# Reading a nanobody interface on a PepSY domain

The starting design is a nanobody (VHH) that lays its CDR3 loop across the β-strands of its target, with CDR1 reaching toward neighbouring loops. The target is a PepSY domain-containing protein from Sphingomonas.

Target sequence: MNFDRAGWAAERGNYDGESRRGGMVAQLDDAGITVGAARETVRSLLGEPDSTGPAADIYFLGRSATGPSFETYRIDYDSAGKVRAARVQRS

Starting nanobody: QVQLVESGGGLVQPGGRLRLSCAASGFPFGMADMQWYRQSPGTERELVAAITSDGGTTDYGDSVKGRFTISRDNAKTTVYLEMNSLKPEDTATYYCSAEFFEFPYWGRGTQVTVSS

The predicted pose of the binder on its target:
Amino acid sequence: MNFDRAGWAAERGNYDGESRRGGMVAQLDDAGITVGAARETVRSLLGEPDSTGPAADIYFLGRSATGPSFETYRIDYDSAGKVRAARVQRS
Amino acid sequence: QVQLVESGGGLVQPGGRLRLSCAASGFPFGMADMQWYRQSPGTERELVAAITSDGGTTDYGDSVKGRFTISRDNAKTTVYLEMNSLKPEDTATYYCSAEFFEFPYWGRGTQVTVSS
């Protein structure tokens, strides 16, 4: 299944409920979000992160249907700016 | 994009009061813990007050406890610091900070000067 870049971008700023981004995470590896990918490549594909630090980008994936919790997709970068890890996190 | 804009600083006499405001935009304000920090030249930035995203818990630095009050208005996406009984040692640049999705964001600060 091909990564739906437009669908991912359309969820930007949607913090009030479920988001289509959660269902797209499984396609990110095939789309190029893999260990060794450049941070610039990640940003080009996924757009501006919802939160970001010196060596990490965070993308909001939606709120839980059963409570106040939410999921994010966190991408960690090494000192050369290459993806070291990428994972879903639950609040 | 995340924006935090502090206002309400100024020059005030000892014993006076000020109310600082921090207008926030570009992020989910209701999911963010908010803080006020201050810094004087030559010192490290110190926590003044903190308030949880739901407003249910507040915390204060020891030197301001009982004199300062943090509050938030989620409808206006604004956080406040009421400063009473101001002292010369409260002179500093005051910074609004938001923490959401694991990382802090900072405003540019507003100057508070307490001088006779």

Residues are numbered sequentially along each chain, not by an antibody scheme. All structures and outcomes here are model predictions, so experiments might show different effects.

In CDR3, Phe101 lies against the target's Tyr15, Asp50, Ser51, Ile58, Phe60, Phe70 and Thr72, with Phe103 alongside. The backbone at Phe100 and Phe101 hydrogen-bonds to target Ser51, and Tyr105 bonds to that same strand. The binder's Glu102 forms a salt bridge with target Arg74 and a hydrogen bond with Gln89. In CDR1, Pro28 touches target Tyr15, while Met31 meets Tyr15, Phe60, Arg63 and Phe70.

Each candidate is made by mutating the incumbent, the best design so far, and is compared with it.

## CDR3 on the target's strands

What does p.Phe103Asn do in CDR3?

Prediction: The modelled interface deteriorates sharply, and the starting design remains the incumbent. Phe103 covers the target's Ser51, Thr52, Gly53, Ala56 and Ile58, whereas the candidate has no reliable placement. A small polar amide is probably a poor cover for this partly nonpolar surface.

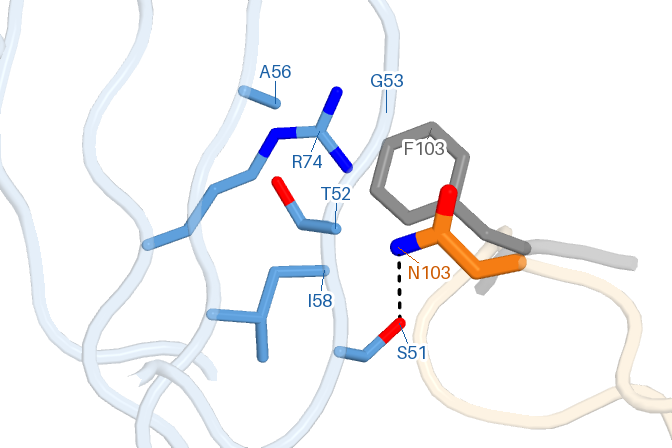
Close-up of p.Phe103Asn near target Ser51, Thr52, Gly53, Ala56 and Ile58, with the old side chain gray, the new one orange and target residues blue. Throughout, dashed lines are the polar contacts of just the one model drawn; the description keeps to bonds found in a majority of the models.

How do p.Pro28Lys, p.Glu102Tyr and p.Phe103Leu fare together?

Prediction: The candidate ranks far worse and is set aside. It alters the binder's contact with target Tyr15, removes the charge that pairs with Arg74 and shrinks the side chain over Ile58. With simultaneous changes and no dependable pose, no single mutation can be blamed.

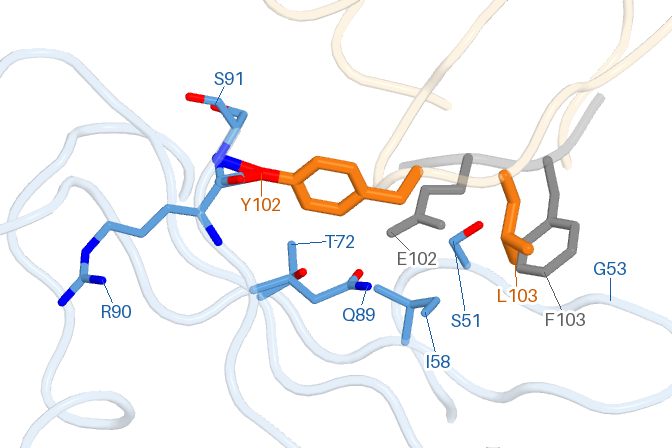
The p.Phe103Leu and p.Glu102Tyr sites with target Ser51, Gly53, Ile58, Thr72 and Gln89.

What follows from p.Phe101Pro, in the middle of CDR3?

Prediction: This mutation is expected to reduce affinity greatly, so Phe101 stays. The model cannot settle on a binding position. Proline has little reach toward the target's Ile58, Phe60 and Phe70. It also restricts the loop and lacks an amide hydrogen, which may disrupt the backbone pairing with target Ser51.

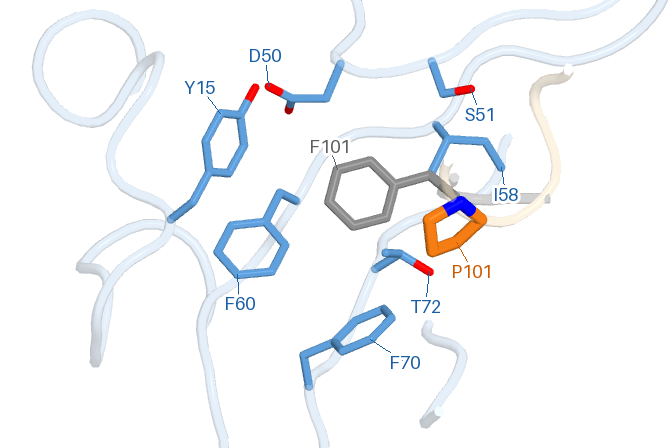
The p.Phe101Pro variant laid onto the earlier pose, near target Tyr15, Ser51, Ile58, Phe60 and Phe70.

What happens when p.Phe100Trp, p.Phe101Leu and p.Phe103Leu are combined?

Prediction: The modelled interface improves, and this candidate becomes the incumbent with all three mutations. Trp100 keeps the backbone bond to target Ser51, reaches Tyr15 and adds a hydrogen bond to the backbone of Asp50, something an indole NH can offer and a phenyl ring cannot.

Leu101 covers less than the phenylalanine did, retaining target Asp50, Ser51, Ile58 and Phe70 but losing its backbone bond to Ser51. Leu103 keeps target Ser51, Thr52 and Ile58, and the binder's Glu102 loses its bond to Gln89. The new tryptophan contacts may offset these losses, but the gain belongs to the set as a whole.

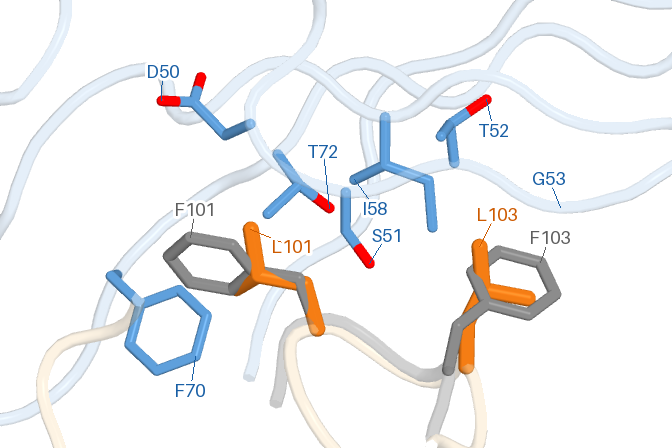
The p.Phe101Leu and p.Phe103Leu sites with target Asp50, Ser51, Thr52, Ile58 and Phe70.

## CDR3 and neighbouring CDR2

What is the effect of p.Tyr105Asp, at the end of CDR3?

Prediction: It is predicted to be strongly deleterious and is dropped. Tyr105 hydrogen-bonds to target Ser51 and the backbone of target Thr52, while the aspartate variant finds no convincing pose. Aspartate can accept hydrogen bonds, but it is probably too short to stand in for tyrosine.

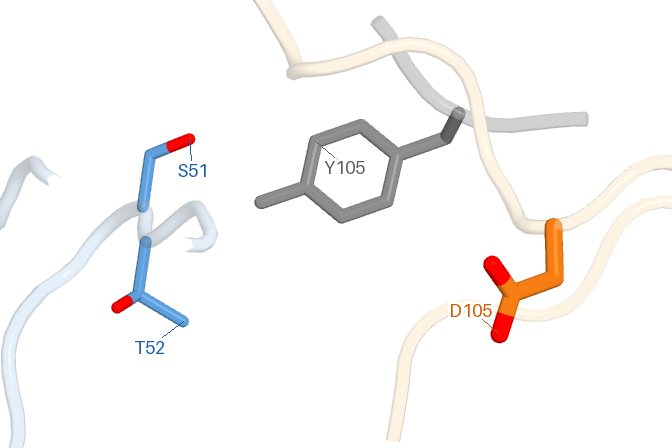
The p.Tyr105Asp variant superimposed on the earlier pose, beside target Ser51 and Thr52.

How does the design respond to p.Thr52Ser in the binder's CDR2?

Prediction: The change is predicted to be neutral, and the incumbent stands. Neither threonine nor serine here makes lasting contact with the target, so removing a methyl group probably matters little.

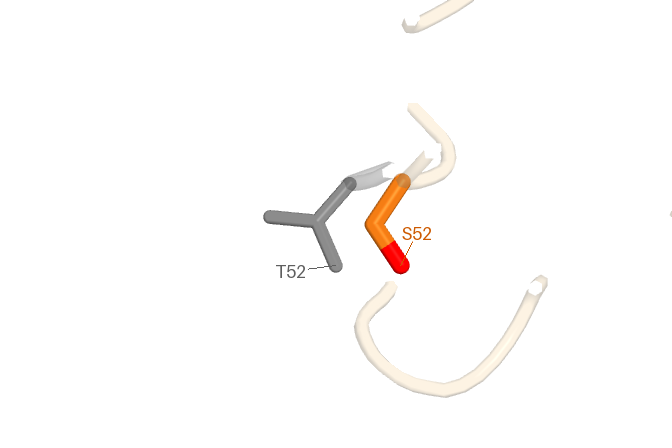
The binder's p.Thr52Ser site, with no target residue near enough to draw.

What comes of p.Leu101Phe, which restores the starting residue?

Prediction: The candidate ranks much worse, and Leu101 is kept. Leucine rests on target Asp50, Ser51, Ile58 and Phe70, but with phenylalanine the placement becomes uncertain. The same ring sits comfortably in the starting design, so context evidently matters. One possibility is that it crowds Trp100, which now occupies space beside target Tyr15.

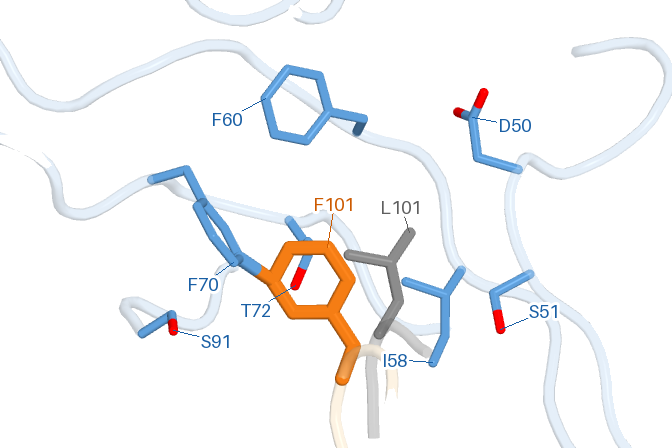
The p.Leu101Phe site with target Asp50, Ser51, Ile58, Phe60 and Phe70.

How does p.Tyr105Arg compare with the incumbent?

Prediction: A large reduction in affinity is expected, so Tyr105 remains. No credible pose emerges to preserve its bonds to target Ser51 and Thr52. Arginine has length and hydrogen-bond donors, but its flexible, charged side chain may not reproduce the geometry of a hydroxyl held on a rigid ring.

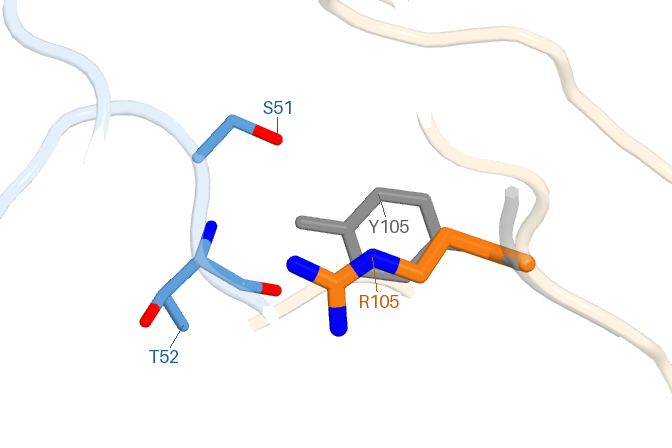
The p.Tyr105Arg variant placed on the earlier pose, next to target Ser51 and Thr52.

## CDR1 and CDR3 along the binding face

What do p.Met31Glu, p.Leu101Arg and p.Tyr105Ser do as a group?

Prediction: The modelled interface deteriorates severely, and none is carried forward. The binder's Met31 and Leu101 both lie against target Phe70 and its neighbours, where burying charges is likely to be costly. Serine keeps a hydroxyl at binder position 105 but lacks tyrosine's reach. The candidate has no trustworthy pose, and these effects cannot be separated.

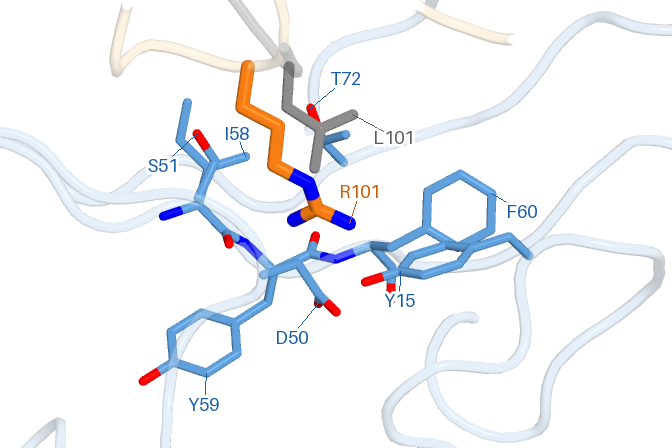
The p.Leu101Arg site, with the variant laid onto the earlier pose, near target Tyr15, Asp50, Ser51, Ile58 and Phe60.

What does p.Glu102Tyr do by itself on this incumbent?

Prediction: It is predicted to be beneficial and joins the incumbent. The binder gives up its salt bridge with target Arg74, and the new ring settles against Ile58, Phe70 and Thr72. The binder's Met31 also loses contact with Phe70. Covering this largely nonpolar patch seems to be worth more than the ion pair, which must compete with water.

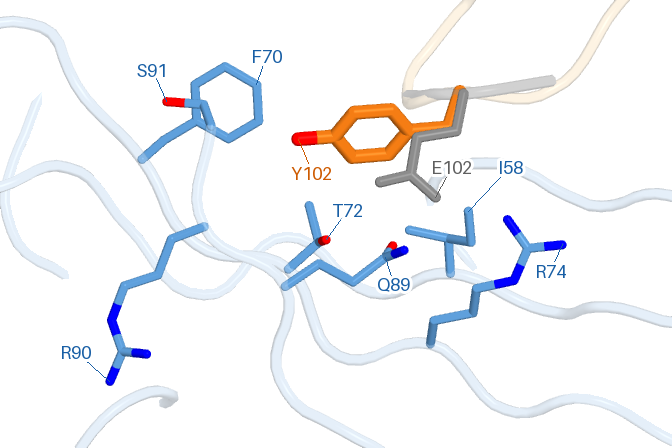
The p.Glu102Tyr site with target Ile58, Phe70, Thr72, Arg74 and Gln89.

And p.Pro28Lys alone, in CDR1?

Prediction: The mutation is expected to enhance affinity, and this candidate takes over as incumbent. Lys28 preserves proline's contact with target Tyr15 and adds a salt bridge to Asp16, although the binder's Leu101 slips away from Ile58. Lysine plausibly suits the site because its hydrocarbon stem can lie along the ring while its charged tip reaches the acid.

The incumbent now includes Lys28, Tyr102 and Leu103, the very trio that ranks far worse on the starting design. The only difference is Trp100 with Leu101, which suggests that the trio depends on one or both.

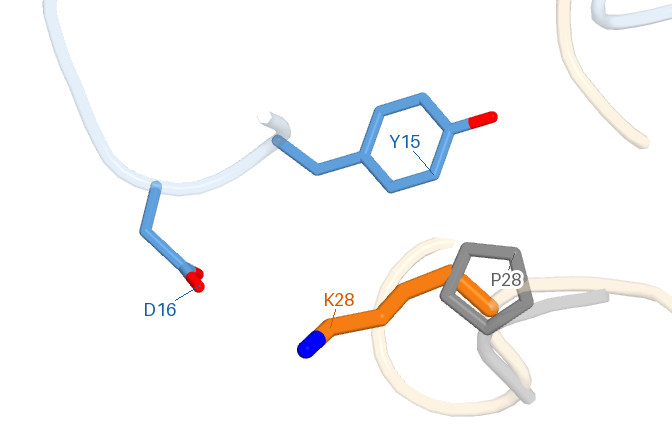
The p.Pro28Lys site beside target Tyr15 and Asp16.

## The CDR2 loop

With these mutations in place, what does the binder's p.Thr52Ser do?

Prediction: The candidate ranks about the same and is not adopted. As before, neither side chain engages the target consistently.

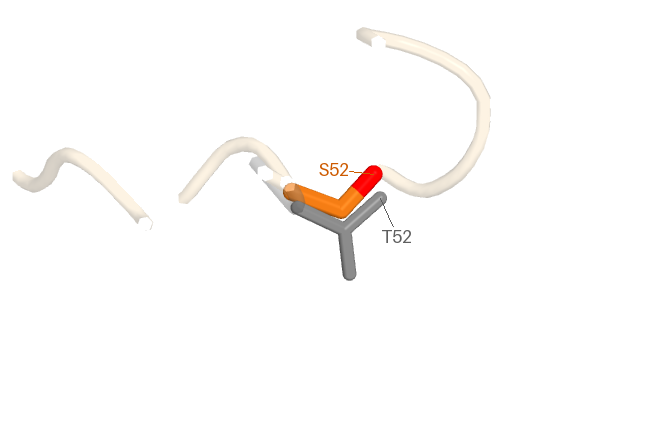
The binder's p.Thr52Ser mutation, with no target residue within drawing range.

What about p.Ser53Asn, next door in the binder?

Prediction: The modelled interface is essentially unchanged, so the binder keeps Ser53. Asparagine offers extra hydrogen-bonding groups, but like serine it finds no steady partner on the target.

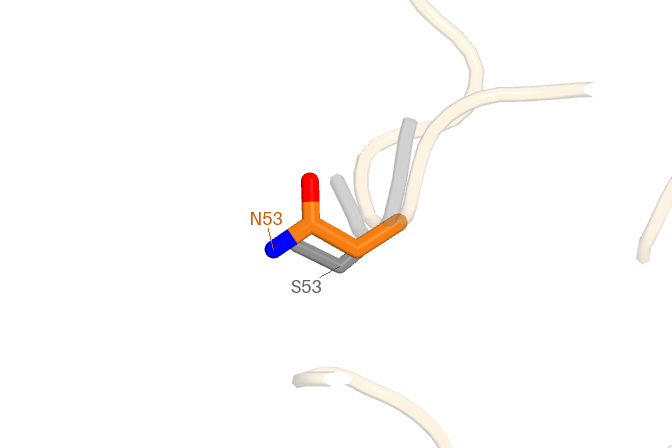
The binder's p.Ser53Asn site, with no target residue close enough to show.

## CDR1 and CDR3 at the target's loops and strands

How do p.Lys28Leu, p.Leu101Phe and p.Tyr102Glu perform together?

Prediction: The combination ranks far worse, leaving the incumbent in place. It removes the charge facing target Asp16, enlarges the side chain now lying on Asp50, Ser51, Phe60 and Phe70, and takes the ring off Ile58 and Thr72. The binding position is unresolved. Phe101 is already unfavorable alongside Trp100 and Leu103, but its share of this loss is unknown.

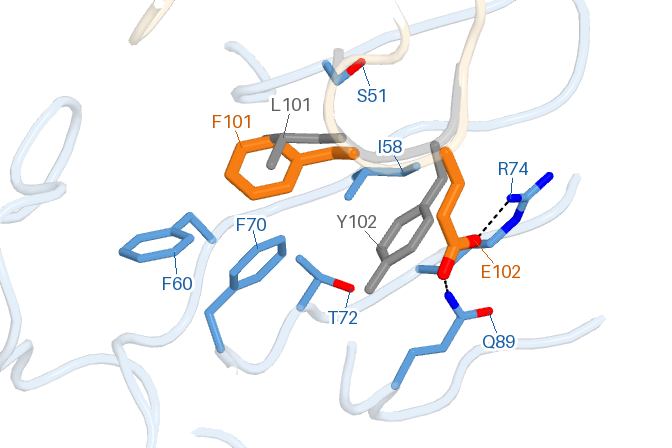
The p.Leu101Phe and p.Tyr102Glu sites with target Ser51, Ile58, Phe60, Phe70, Thr72 and Arg74.

What is the effect of p.Lys28Leu in isolation?

Prediction: It is predicted to be highly deleterious, and Lys28 is retained. Leucine still touches target Tyr15 but cannot form the salt bridge with Asp16, which supports a role for the charge. Proline also lacks that bridge, however, so the contacts may not explain the full size of the drop.

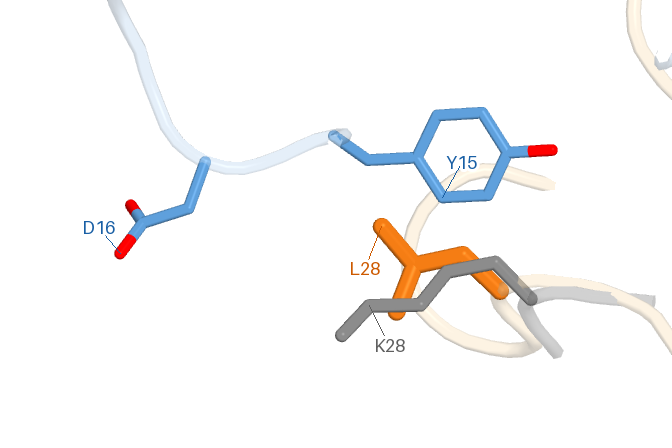
The p.Lys28Leu site next to target Tyr15 and Asp16.

What happens with p.Tyr105Trp, one aromatic residue for another?

Prediction: The modelled interface deteriorates markedly, and Tyr105 stays. Its bonds to target Ser51 and Thr52 give way to an uncertain pose. Tryptophan is bulkier and carries its donor in a different place. Together with the aspartate and arginine results, this suggests a need for tyrosine's particular shape and hydroxyl.

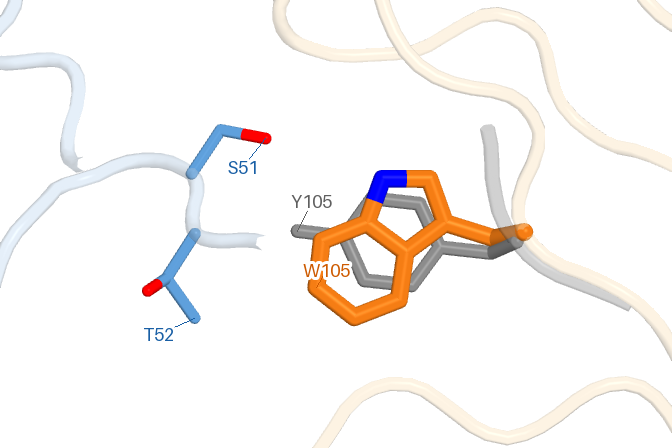
The p.Tyr105Trp variant overlaid on the earlier pose, near target Ser51 and Thr52.

## The resulting design and the target's preferences

The best design carries p.Pro28Lys, p.Phe100Trp, p.Phe101Leu, p.Glu102Tyr and p.Phe103Leu. It ranks far better than the start, and its interface is predicted with confidence.

Final nanobody: QVQLVESGGGLVQPGGRLRLSCAASGFKFGMADMQWYRQSPGTERELVAAITSDGGTTDYGDSVKGRFTISRDNAKTTVYLEMNSLKPEDTATYYCSAEWLYLPYWGRGTQVTVSS

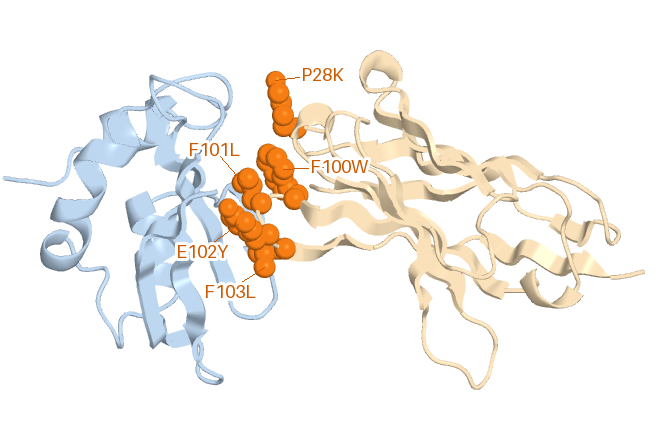
The whole final complex, with the target pale blue, the binder pale orange and side chains that differ from the start as orange spheres.

The predictions favor a binder whose CDR3 combines hydrogen bonds to the target's Asp50–Thr52 strand with nonpolar cover over the adjoining sheet. Trp100 bonds to target Asp50 and Ser51 while touching Tyr15, and Tyr105 bonds to Ser51 and Thr52. Between them, the model prefers a compact leucine at 101 against target Phe60 and Phe70, tyrosine at 102 over Ile58, Phe70 and Thr72, and a hydrophobic residue at 103 over Ala56 and Ile58.

In CDR1, the predictions favor lysine at 28 to meet target Tyr15 and Asp16. Met31 supplies nonpolar contact with Tyr15 and Phe60, though it is never varied alone. Conservative changes at binder positions 52 and 53 make little difference.

The predictions argue against leucine at binder position 28, proline at 101, asparagine at 103 and every tested replacement of Tyr105. They also disfavor phenylalanine at 101 once Trp100 and Leu103 are present, so each side chain is best chosen with its neighbours in mind.